# Substitutions in a minibinder against a zinc-binding alcohol dehydrogenase

Target sequence: MGGAGAPEWLIREDASQPVLLALYLRQVLGIRSPDELPHLRGIPPRPNDSRSNERTEEAQALLERQWREYWAMTVEPQAHPSPVPLELVDGFETLVALPAEGSDVLQAAIIPHAAEAIAYSQSAHSRYAKDAAAKPGVSYRAYASAIAEHERQVGRRAHSFELNVQVLPLTQRGVWWIGSLTIAVTDGLRGDVVAFDAAIHPIIAELA

Starting binder sequence: MKVEDIEFDKIKKNLKEALKYAQEKLGAGEPEPLITEFVPDESFAVYEFSNGGYIVYIRLLPDGTAKIAAVER

Predicted structure:
């Protein structure tokens, strides 16, 4: 936090490797949930024969439930504590930790994808970081402008809030809530100054 | 090297130069980006340096210059 004067709002922006990795795994495992969140760009289709031969509908449903629990813990770990200890999954460095109990189907399903998932998430994270570093003044102004406009409309200073923003290479443009204080934003939308300003206003109005 | 050797008032040409300066003064490894934080009137690029575990907050100025705002371990 800044020194003089406590800030009234804080926005953290990232394309975190854990989030990217979880979404990569969602896609290669054939998980549709959450239905409204698009897929990631740049993932080659896997051979259908190997995936269609591996799981029954019942097994797929269990996989999806375990992935949803993993997703919630990944997006907002403070809001979704595990009732059992988490253990690091071999092959995923420190990027995947799953409950010691109740994640066996997911754990078995993700291990074959570890190298590709890590490579994808690292590449996507690095691309985002380079883009964000190139235009820091523009990045700040997008949020500051929306907050100032909200303050003008409501006739008061914005309430204190925190927001986490995940800027992701999704196949469709949009903004989606993925946690209680976390949104996902398509990278192309984030980079479009006018469109992003319009897209972020309702988010700011809800929080401030 | 040591955190007390960091000149927090020194403006660097850009983010890359600020990272290079921090790496040299801390005697640390390669920086990895962690997150960007925005608060009223300020933005910070936050990096973690290998070898030492330093977390460096780099204030990003509107003209594209940068300076070290904080170092944590």
């Amino acid at each position: 936090m800044g020194g003089a004067g406590a800030p009234e709002w804080l926005i953290r922006e990232d394309a975190s490797q854990p989030v990217l990795l979880a979404l990569y795994l969602r896609q290669v495992l054939g998980i549709r949930s959450p239905d409204e969140l698009p897929h990631l760009r740049g993932i080659p289709p896997r051979p259908n024969d190997s995936r269609s031969n591996e799981r029954t509908e019942e097994a797929q449903a269990l996989l999806e439930r375990q992935w949803r629990e993993y997703w919630a813990m990944t997006v907002e770990p403070q809001a979704h504590p595990s009732p059992v200890p988490l253990e690091l999954v071999d092959g995923f460095e420190t990027l995947v930790a799953l409950p010691a109990e109740g994640s066996d189907v997911l754990q078995a399903a993700i291990i074959p994808h570890a190298a590709e998932a890590i490579a994808y998430s690292q590449s996507a994270h690095s691309r985002y970081a380079k883009d964000a570093a190139a235009k820091p003044g523009v990045s700040y102004r997008a949020y500051a402008s929306a907050i100032a406009e909200h303050e003008r409309q409501v006739g008061r200073r914005a309430h204190s809030f925190e927001l986490n923003v995940q800027v992701l290479p999704l196949t469709q443009r949009g903004v989606w809530w993925i946690g209680s204080l976390t949104i996902a934003v398509t990278d192309g939308l984030r980079g479009d100054v006018v469109a992003f300003d319009a897209a972020i206003h309702p988010i700011i109005a809800e929080l401030a | 090297m040591k955190v007390e050797d960091i000149e927090f008032d020194k403006i660097k040409k850009n983010l890359k130069e600020a990272l290079k300066y921090a790496q040299e003064k801390l005697g640390a490894g390669e920086p990895e980006p962690l997150i960007t934080e925005f608060v009223p009137d300020e933005s910070f690029a936050v990096y973690e340096f290998s070898n030492g575990g330093y977390i460096v907050y780099i204030r990003l100025l509107p003209d594209g210059t940068a300076k070290i705002a904080a170092v944590e371990r």

The target is a zinc-binding alcohol dehydrogenase, or possibly one domain of it. The site combines a target strand, W9 to D14, with nearby loops and helical residues including A129, A133, Y140 and Y143. The 73-residue binder lays its first strand alongside the target's, with backbone hydrogen bonds from binder T36 to target E13 and from binder F38 to target I11.

Nothing here is measured: structures and outcomes alike are computed predictions. Each mutant is made from and compared with the current lead, which at first is the starting design.

## L34Y

Which binds more strongly, L34Y or the current lead?

The lead, by a wide predicted margin. Binder L34, on the first strand, only grazes target D14, yet the tyrosine mutant cannot be placed reliably on the target. So slight a contact does not explain the loss.

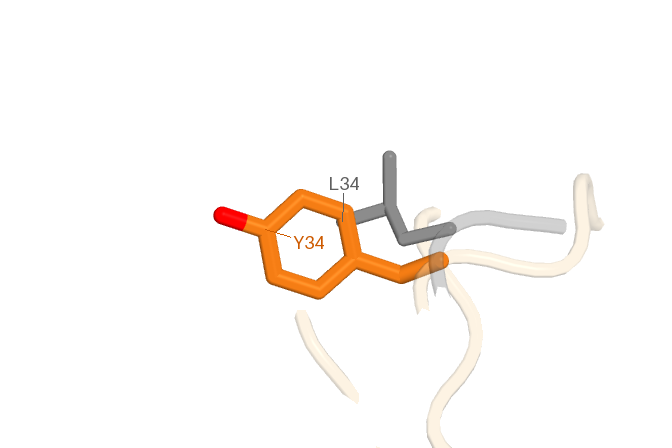
L34Y, with the old side chain gray and the new one orange; target residues, blue in close-ups, are too distant to appear here. Only one of the repeated predictions is pictured each time, with dashes for its possible hydrogen bonds; a bond that most other predictions lack is treated as absent in the text.

## T36F+V39D

Is T36F+V39D an upgrade for binding?

No, it is predicted to be a large downgrade. In the lead's first strand, T36 pairs with target E13 and V39 rests against target P7 and L10. The mutant has no dependable modelled arrangement. A charge beside those nonpolar residues may be costly, but neither substitution is tested alone.

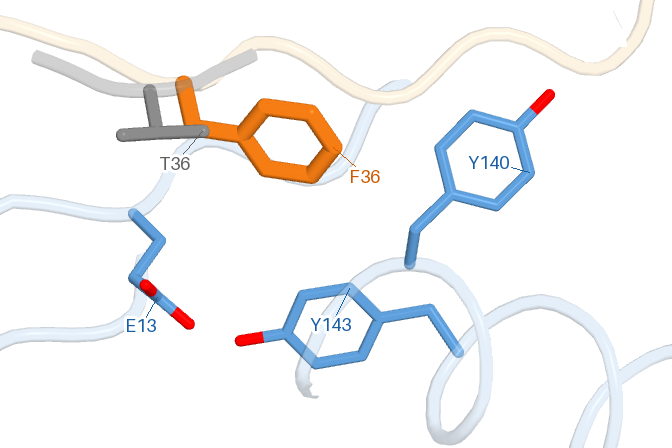
T36F, with target E13, Y140 and Y143.

## E42H

Might E42H be expected to bind more poorly?

Yes, poorer binding is expected. Binder E42, on the second strand, makes only glancing contact with target Y140. Histidine removes a negative charge and adds a ring, but the mutant's placement is uncertain and the cause remains unclear.

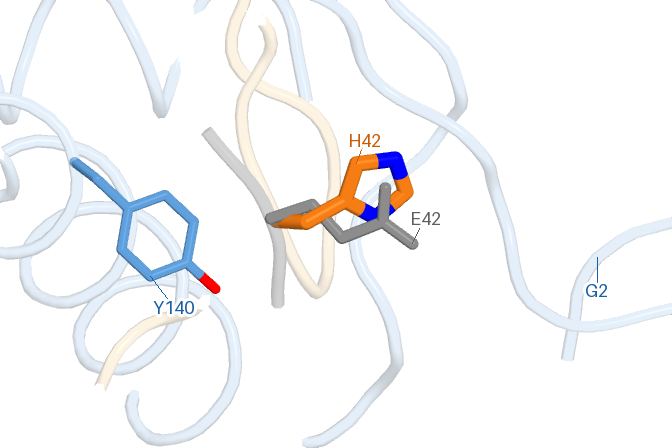
E42H, with target G2 and Y140.

## I35R

How does I35R rank against the current lead?

The mutant is predicted to bind far more strongly and becomes the current lead. Like isoleucine, this first-strand arginine lies against target R12 and D14. Elsewhere, binder E37 gains packing against target R12, and binder Y57 against target M1. Arginine's positive charge may suit the acidic target D14 well enough to offset the like charge of R12 nearby.

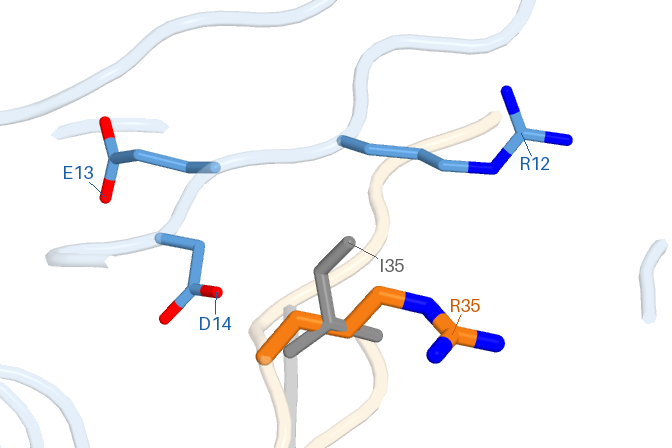
I35R, with target R12, E13 and D14.

## E32L

Does E32L improve on the current lead?

No, the prediction is a sideways move, and the lead stays. Neither glutamate nor leucine at this first-strand position keeps a lasting contact with the target, which may explain the indifference. Binder F44 loses contact with target M1 at no evident cost.

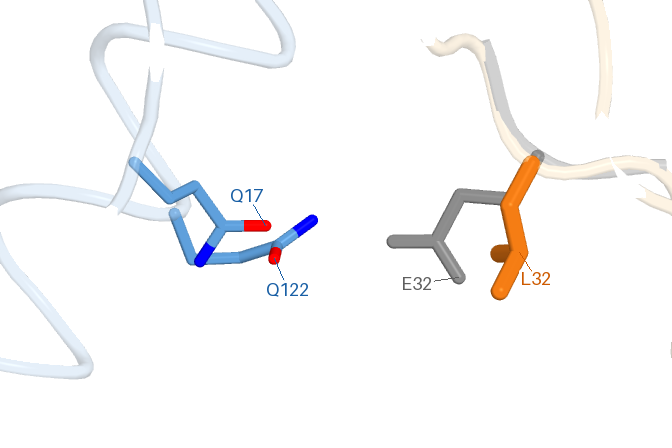
E32L, with target Q17 and Q122.

## F38L

Should weaker binding be expected from F38L?

Yes, it is modelled as weaker. Binder F38 reaches from the first strand to target W9, I11 and E13 on one side and S139, Y140 and Y143 on the other. Leucine keeps the backbone hydrogen bond but loses target E13 and S139. Although still hydrophobic, it probably fills the space between strand and helix less fully than the ring.

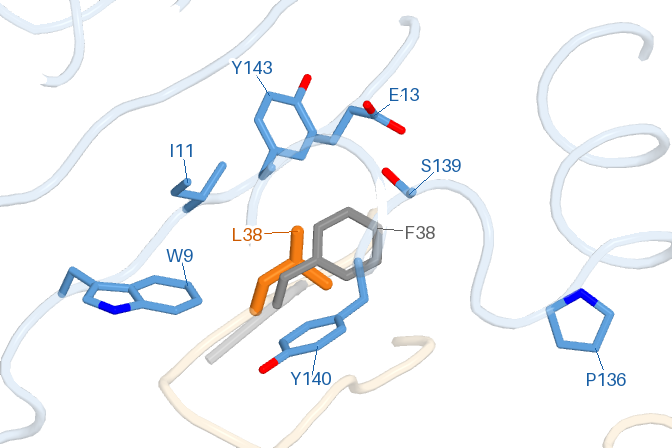
F38L, with target W9, I11, E13, S139, Y140 and Y143.

## V39T

Between V39T and the current lead, which holds the target more tightly?

The lead is predicted to bind far more tightly. Threonine keeps valine's contact with target P7 but loses L10. The backbone hydrogen bond to target Y140 shifts from binder D41 to P40, and binder F44 and Y57 leave target M1. Since threonine is about valine's size, the likely problem is a hydroxyl where the target offers a nonpolar surface.

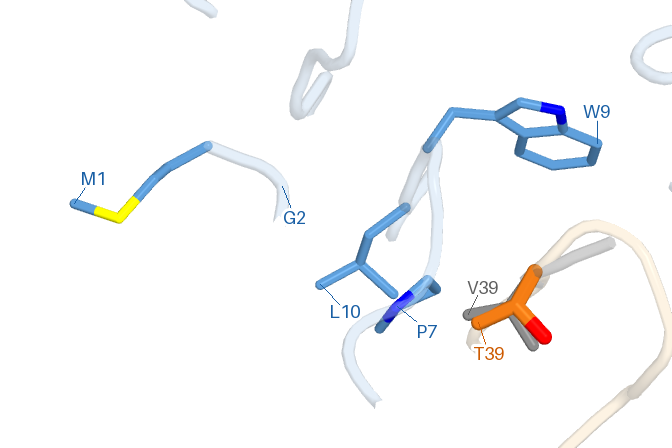
V39T, with target M1, P7, W9 and L10.

## L34V+V39A

Is L34V+V39A a step up for binding?

No, it is a predicted step down. Binder position 34 brushes target D14 and H125 as before, while A39 gives up valine's close fit against target P7 and L10. Binder E37 also loses target L10, and binder F44 and Y57 lose target M1. Alanine may be too short, though its effect cannot be separated from that of L34V.

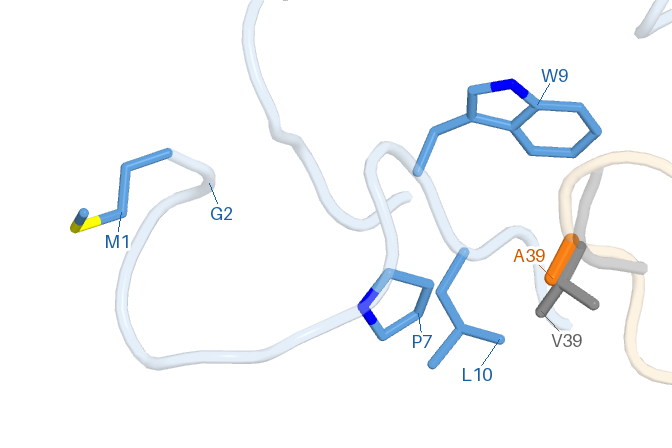
V39A, with target M1, P7, W9 and L10.

## F38N

Might F38N bind the target less well?

Yes, much poorer binding is expected. Asparagine preserves the strand pairing and adds hydrogen bonds to target I11, S139 and Y140, but of the ring's packing partners only target Y140 remains. Binder T36 and S43 gain contacts, while binder R35, E37 and F44 lose some. The new polar bonds apparently cannot replace broad hydrophobic packing.

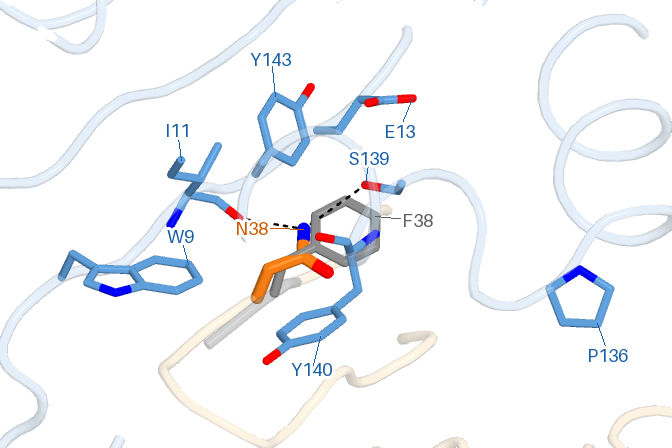
F38N, with target W9, I11, E13, S139, Y140 and Y143.

## S43V

Which is the stronger binder, S43V or the current lead?

The mutant is predicted to be stronger, so S43V is carried forward with I35R. On the binder's second strand, serine only skims target P136 and Y140, whereas valine settles against Y140. Its methyl groups plausibly suit that aromatic ring better than a hydroxyl does. Binder L15 gains target P136 and binder F38 gains target G137, although binder P33 loses its backbone hydrogen bond to target H125.

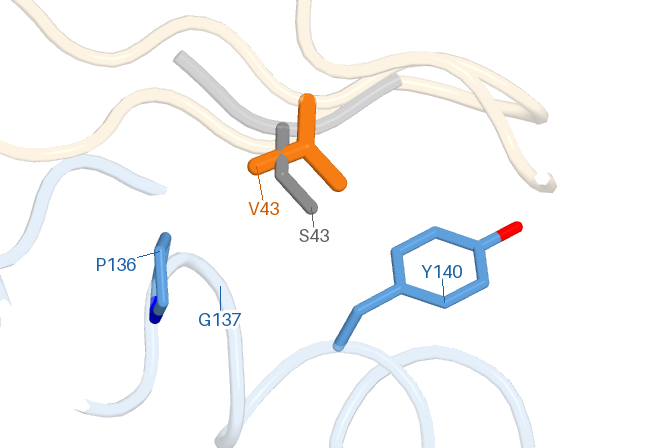
S43V, with target P136, G137 and Y140.

## F38N with V43 in place

Is F38N an upgrade now that the current lead carries V43?

No, it is again a large computed downgrade. Asparagine contacts target I11, Y140 and Y143 but lacks the ring's reach to E13, G137 and S139. Binder L15 loses target P136, while binder P33 regains its bond to target H125. Valine nearby does not seem to make the ring dispensable.

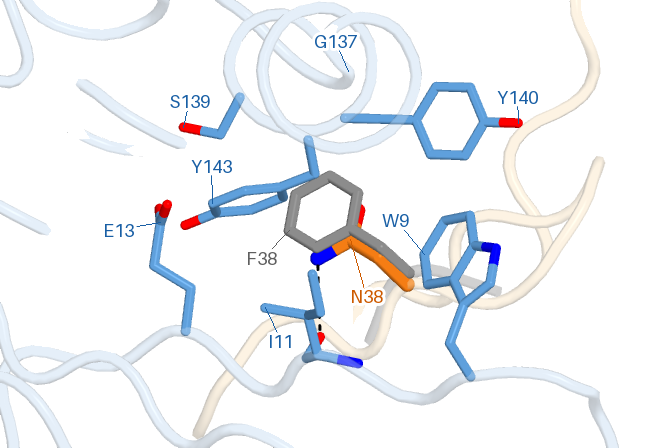
F38N, with target I11, E13, G137, S139, Y140 and Y143.

## P40I

Would P40I be expected to weaken binding?

Yes, the predicted loss is large. Binder P40 sits in the loop after the first strand, against target W9. With isoleucine, no reliable bound position emerges. Proline's restricted backbone may help shape this turn, though there are no dependable new contacts to confirm it.

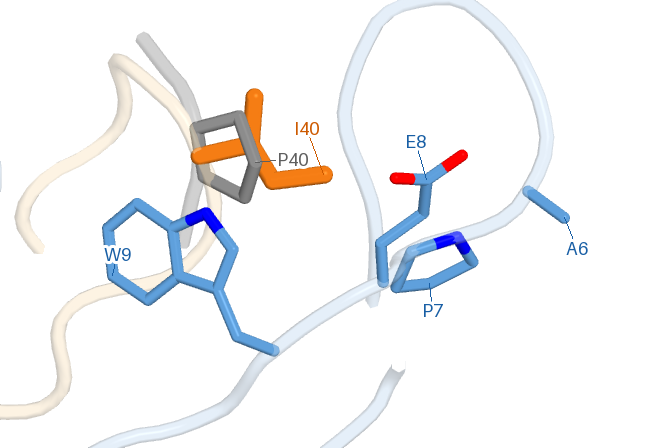
P40I, with target A6, P7, E8 and W9.

## E37W+P40I

How does E37W+P40I compare with the current lead?

The lead is predicted to bind far more strongly. The mutant, whose placement is uncertain, replaces both the loop proline and binder E37, which touches target L10 and forms a salt bridge with target R12. Tryptophan cannot make that charge pair, but P40I alone is already very damaging, so the share due to E37W is unknown.

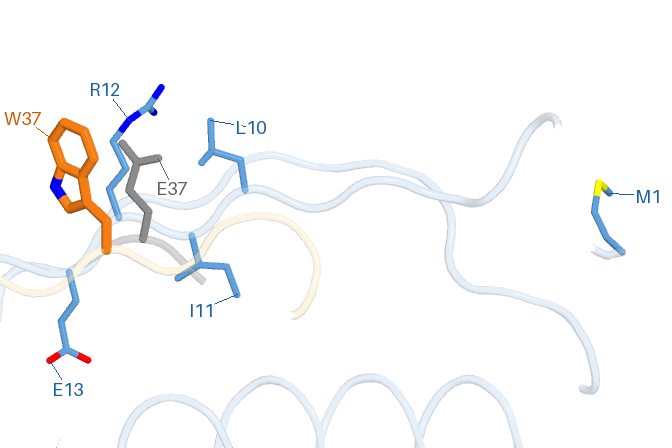
E37W, with target L10, I11, R12 and E13.

## F38E

Does F38E bring better binding?

No, it is a steep downgrade in the prediction. Glutamate keeps the backbone pairing with target I11, touches target W9 and Y143, and hydrogen-bonds to the backbone of target A144. Packing against target I11, E13, G137, S139 and Y140 disappears. Placing a charge in this largely hydrophobic space probably adds to the cost of removing the ring.

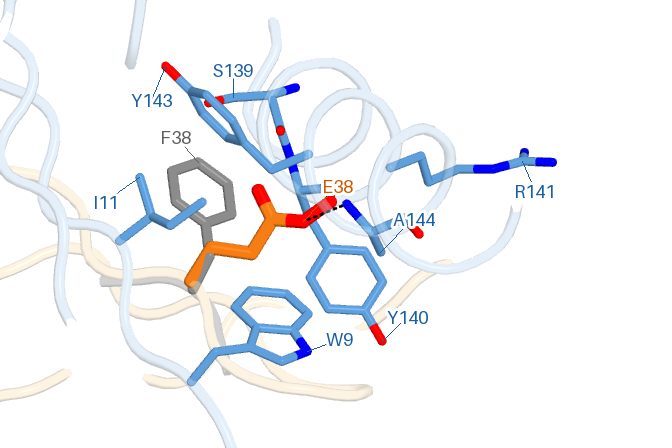
F38E, with target W9, I11, Y140, Y143 and A144.

## V43L

Might V43L be expected to bind more weakly?

Yes, much weaker binding is predicted. Leucine is larger than valine, yet it only brushes target P136, G137 and Y140. Binder F8 gains target G137, but binder L15, R35 and F38 lose target P136, R12 and G137, respectively. With serine also ranking below valine, this position seems to favor a compact nonpolar shape.

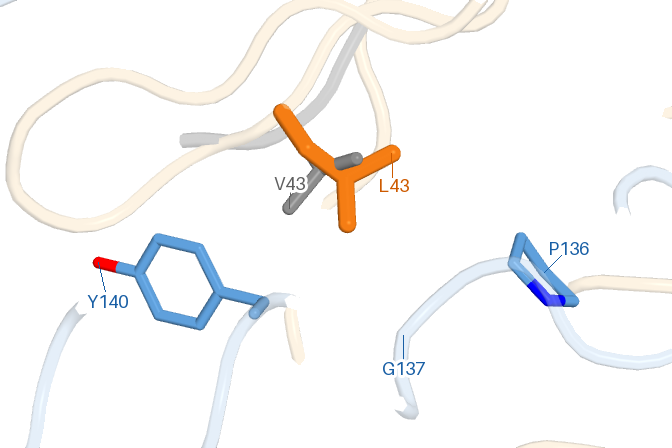
V43L, with target P136, G137 and Y140.

## K12F+P33F

Which binds more strongly, K12F+P33F or the current lead?

The mutant has the stronger predicted binding, and both substitutions are kept. On the binder's first strand, P33 rests only on target A129, whereas F33 spans target D14, Y128, A129 and A132. Binder position 12, in a loop, has no persistent target contact before or after. The ring bridging strand and helix is the likelier cause, but no mutant isolates it.

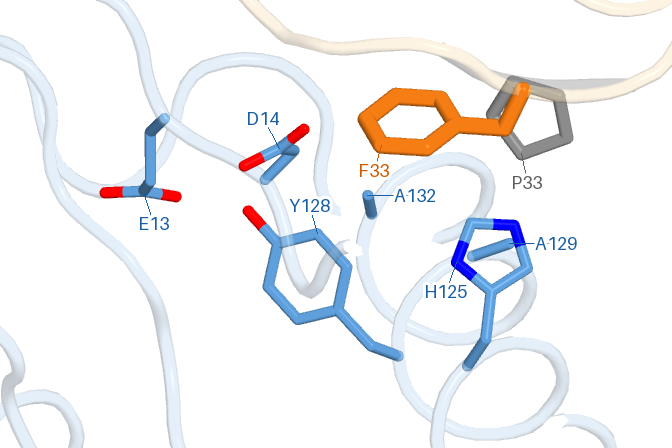
P33F, with target D14, H125, Y128, A129 and A132.

## D41L

Is D41L an upgrade over the current lead?

No, predicted binding is about the same, and the substitution is not kept. This binder loop residue hydrogen-bonds to target Y140 through its backbone in both designs, which probably explains why exchanging the side chain matters little.

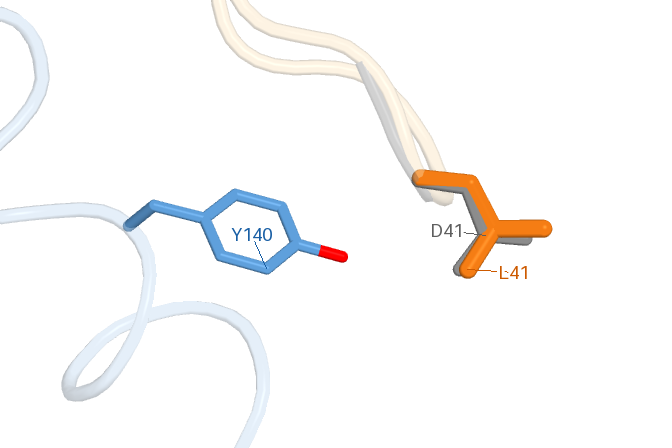
D41L, with target Y140.

## What the target asks of a binder

The best design overall carries K12F+P33F+I35R+S43V. It is predicted to bind far better than the start, with a confidently modelled interface.

Final binder sequence: MKVEDIEFDKIFKNLKEALKYAQEKLGAGEPEFLRTEFVPDEVFAVYEFSNGGYIVYIRLLPDGTAKIAAVER

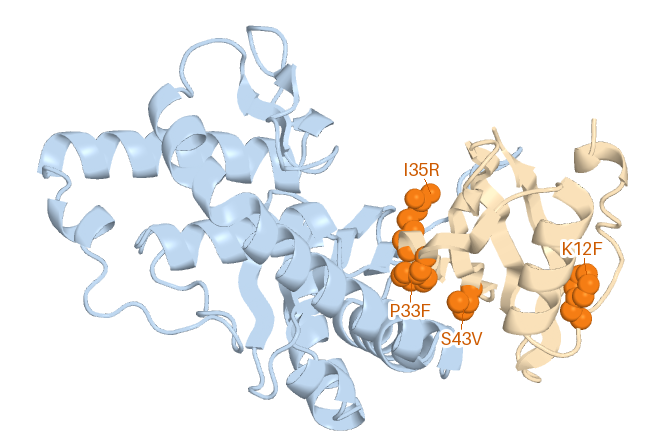
The whole final complex, with the target pale blue, the binder pale orange and side chains that differ from the start as orange spheres.

The predictions favor a binder strand that pairs with target I11 and E13 while its side chains reach the neighboring helices. Binder position 38 does best with phenylalanine between target I11, Y140 and Y143. Valine suits both binder position 39, against target P7 and L10, and position 43, against target Y140. Arginine is favored over isoleucine at binder position 35, beside target D14. Phenylalanine at binder position 33 broadens the helical contact, though its benefit is seen only together with K12F.

The same predictions favor retaining binder P40, L34 and E42, even though the last two make little contact. The salt bridge from binder E37 to target R12 persists in the best design but is not tested alone. Binder positions 32 and 41 accept leucine without gain. The changes to avoid are a smaller or polar side chain at 38, a polar or probably a shortened one at 39, and the longer leucine at 43. At this site, added hydrogen bonds are not predicted to make up for lost hydrophobic fit.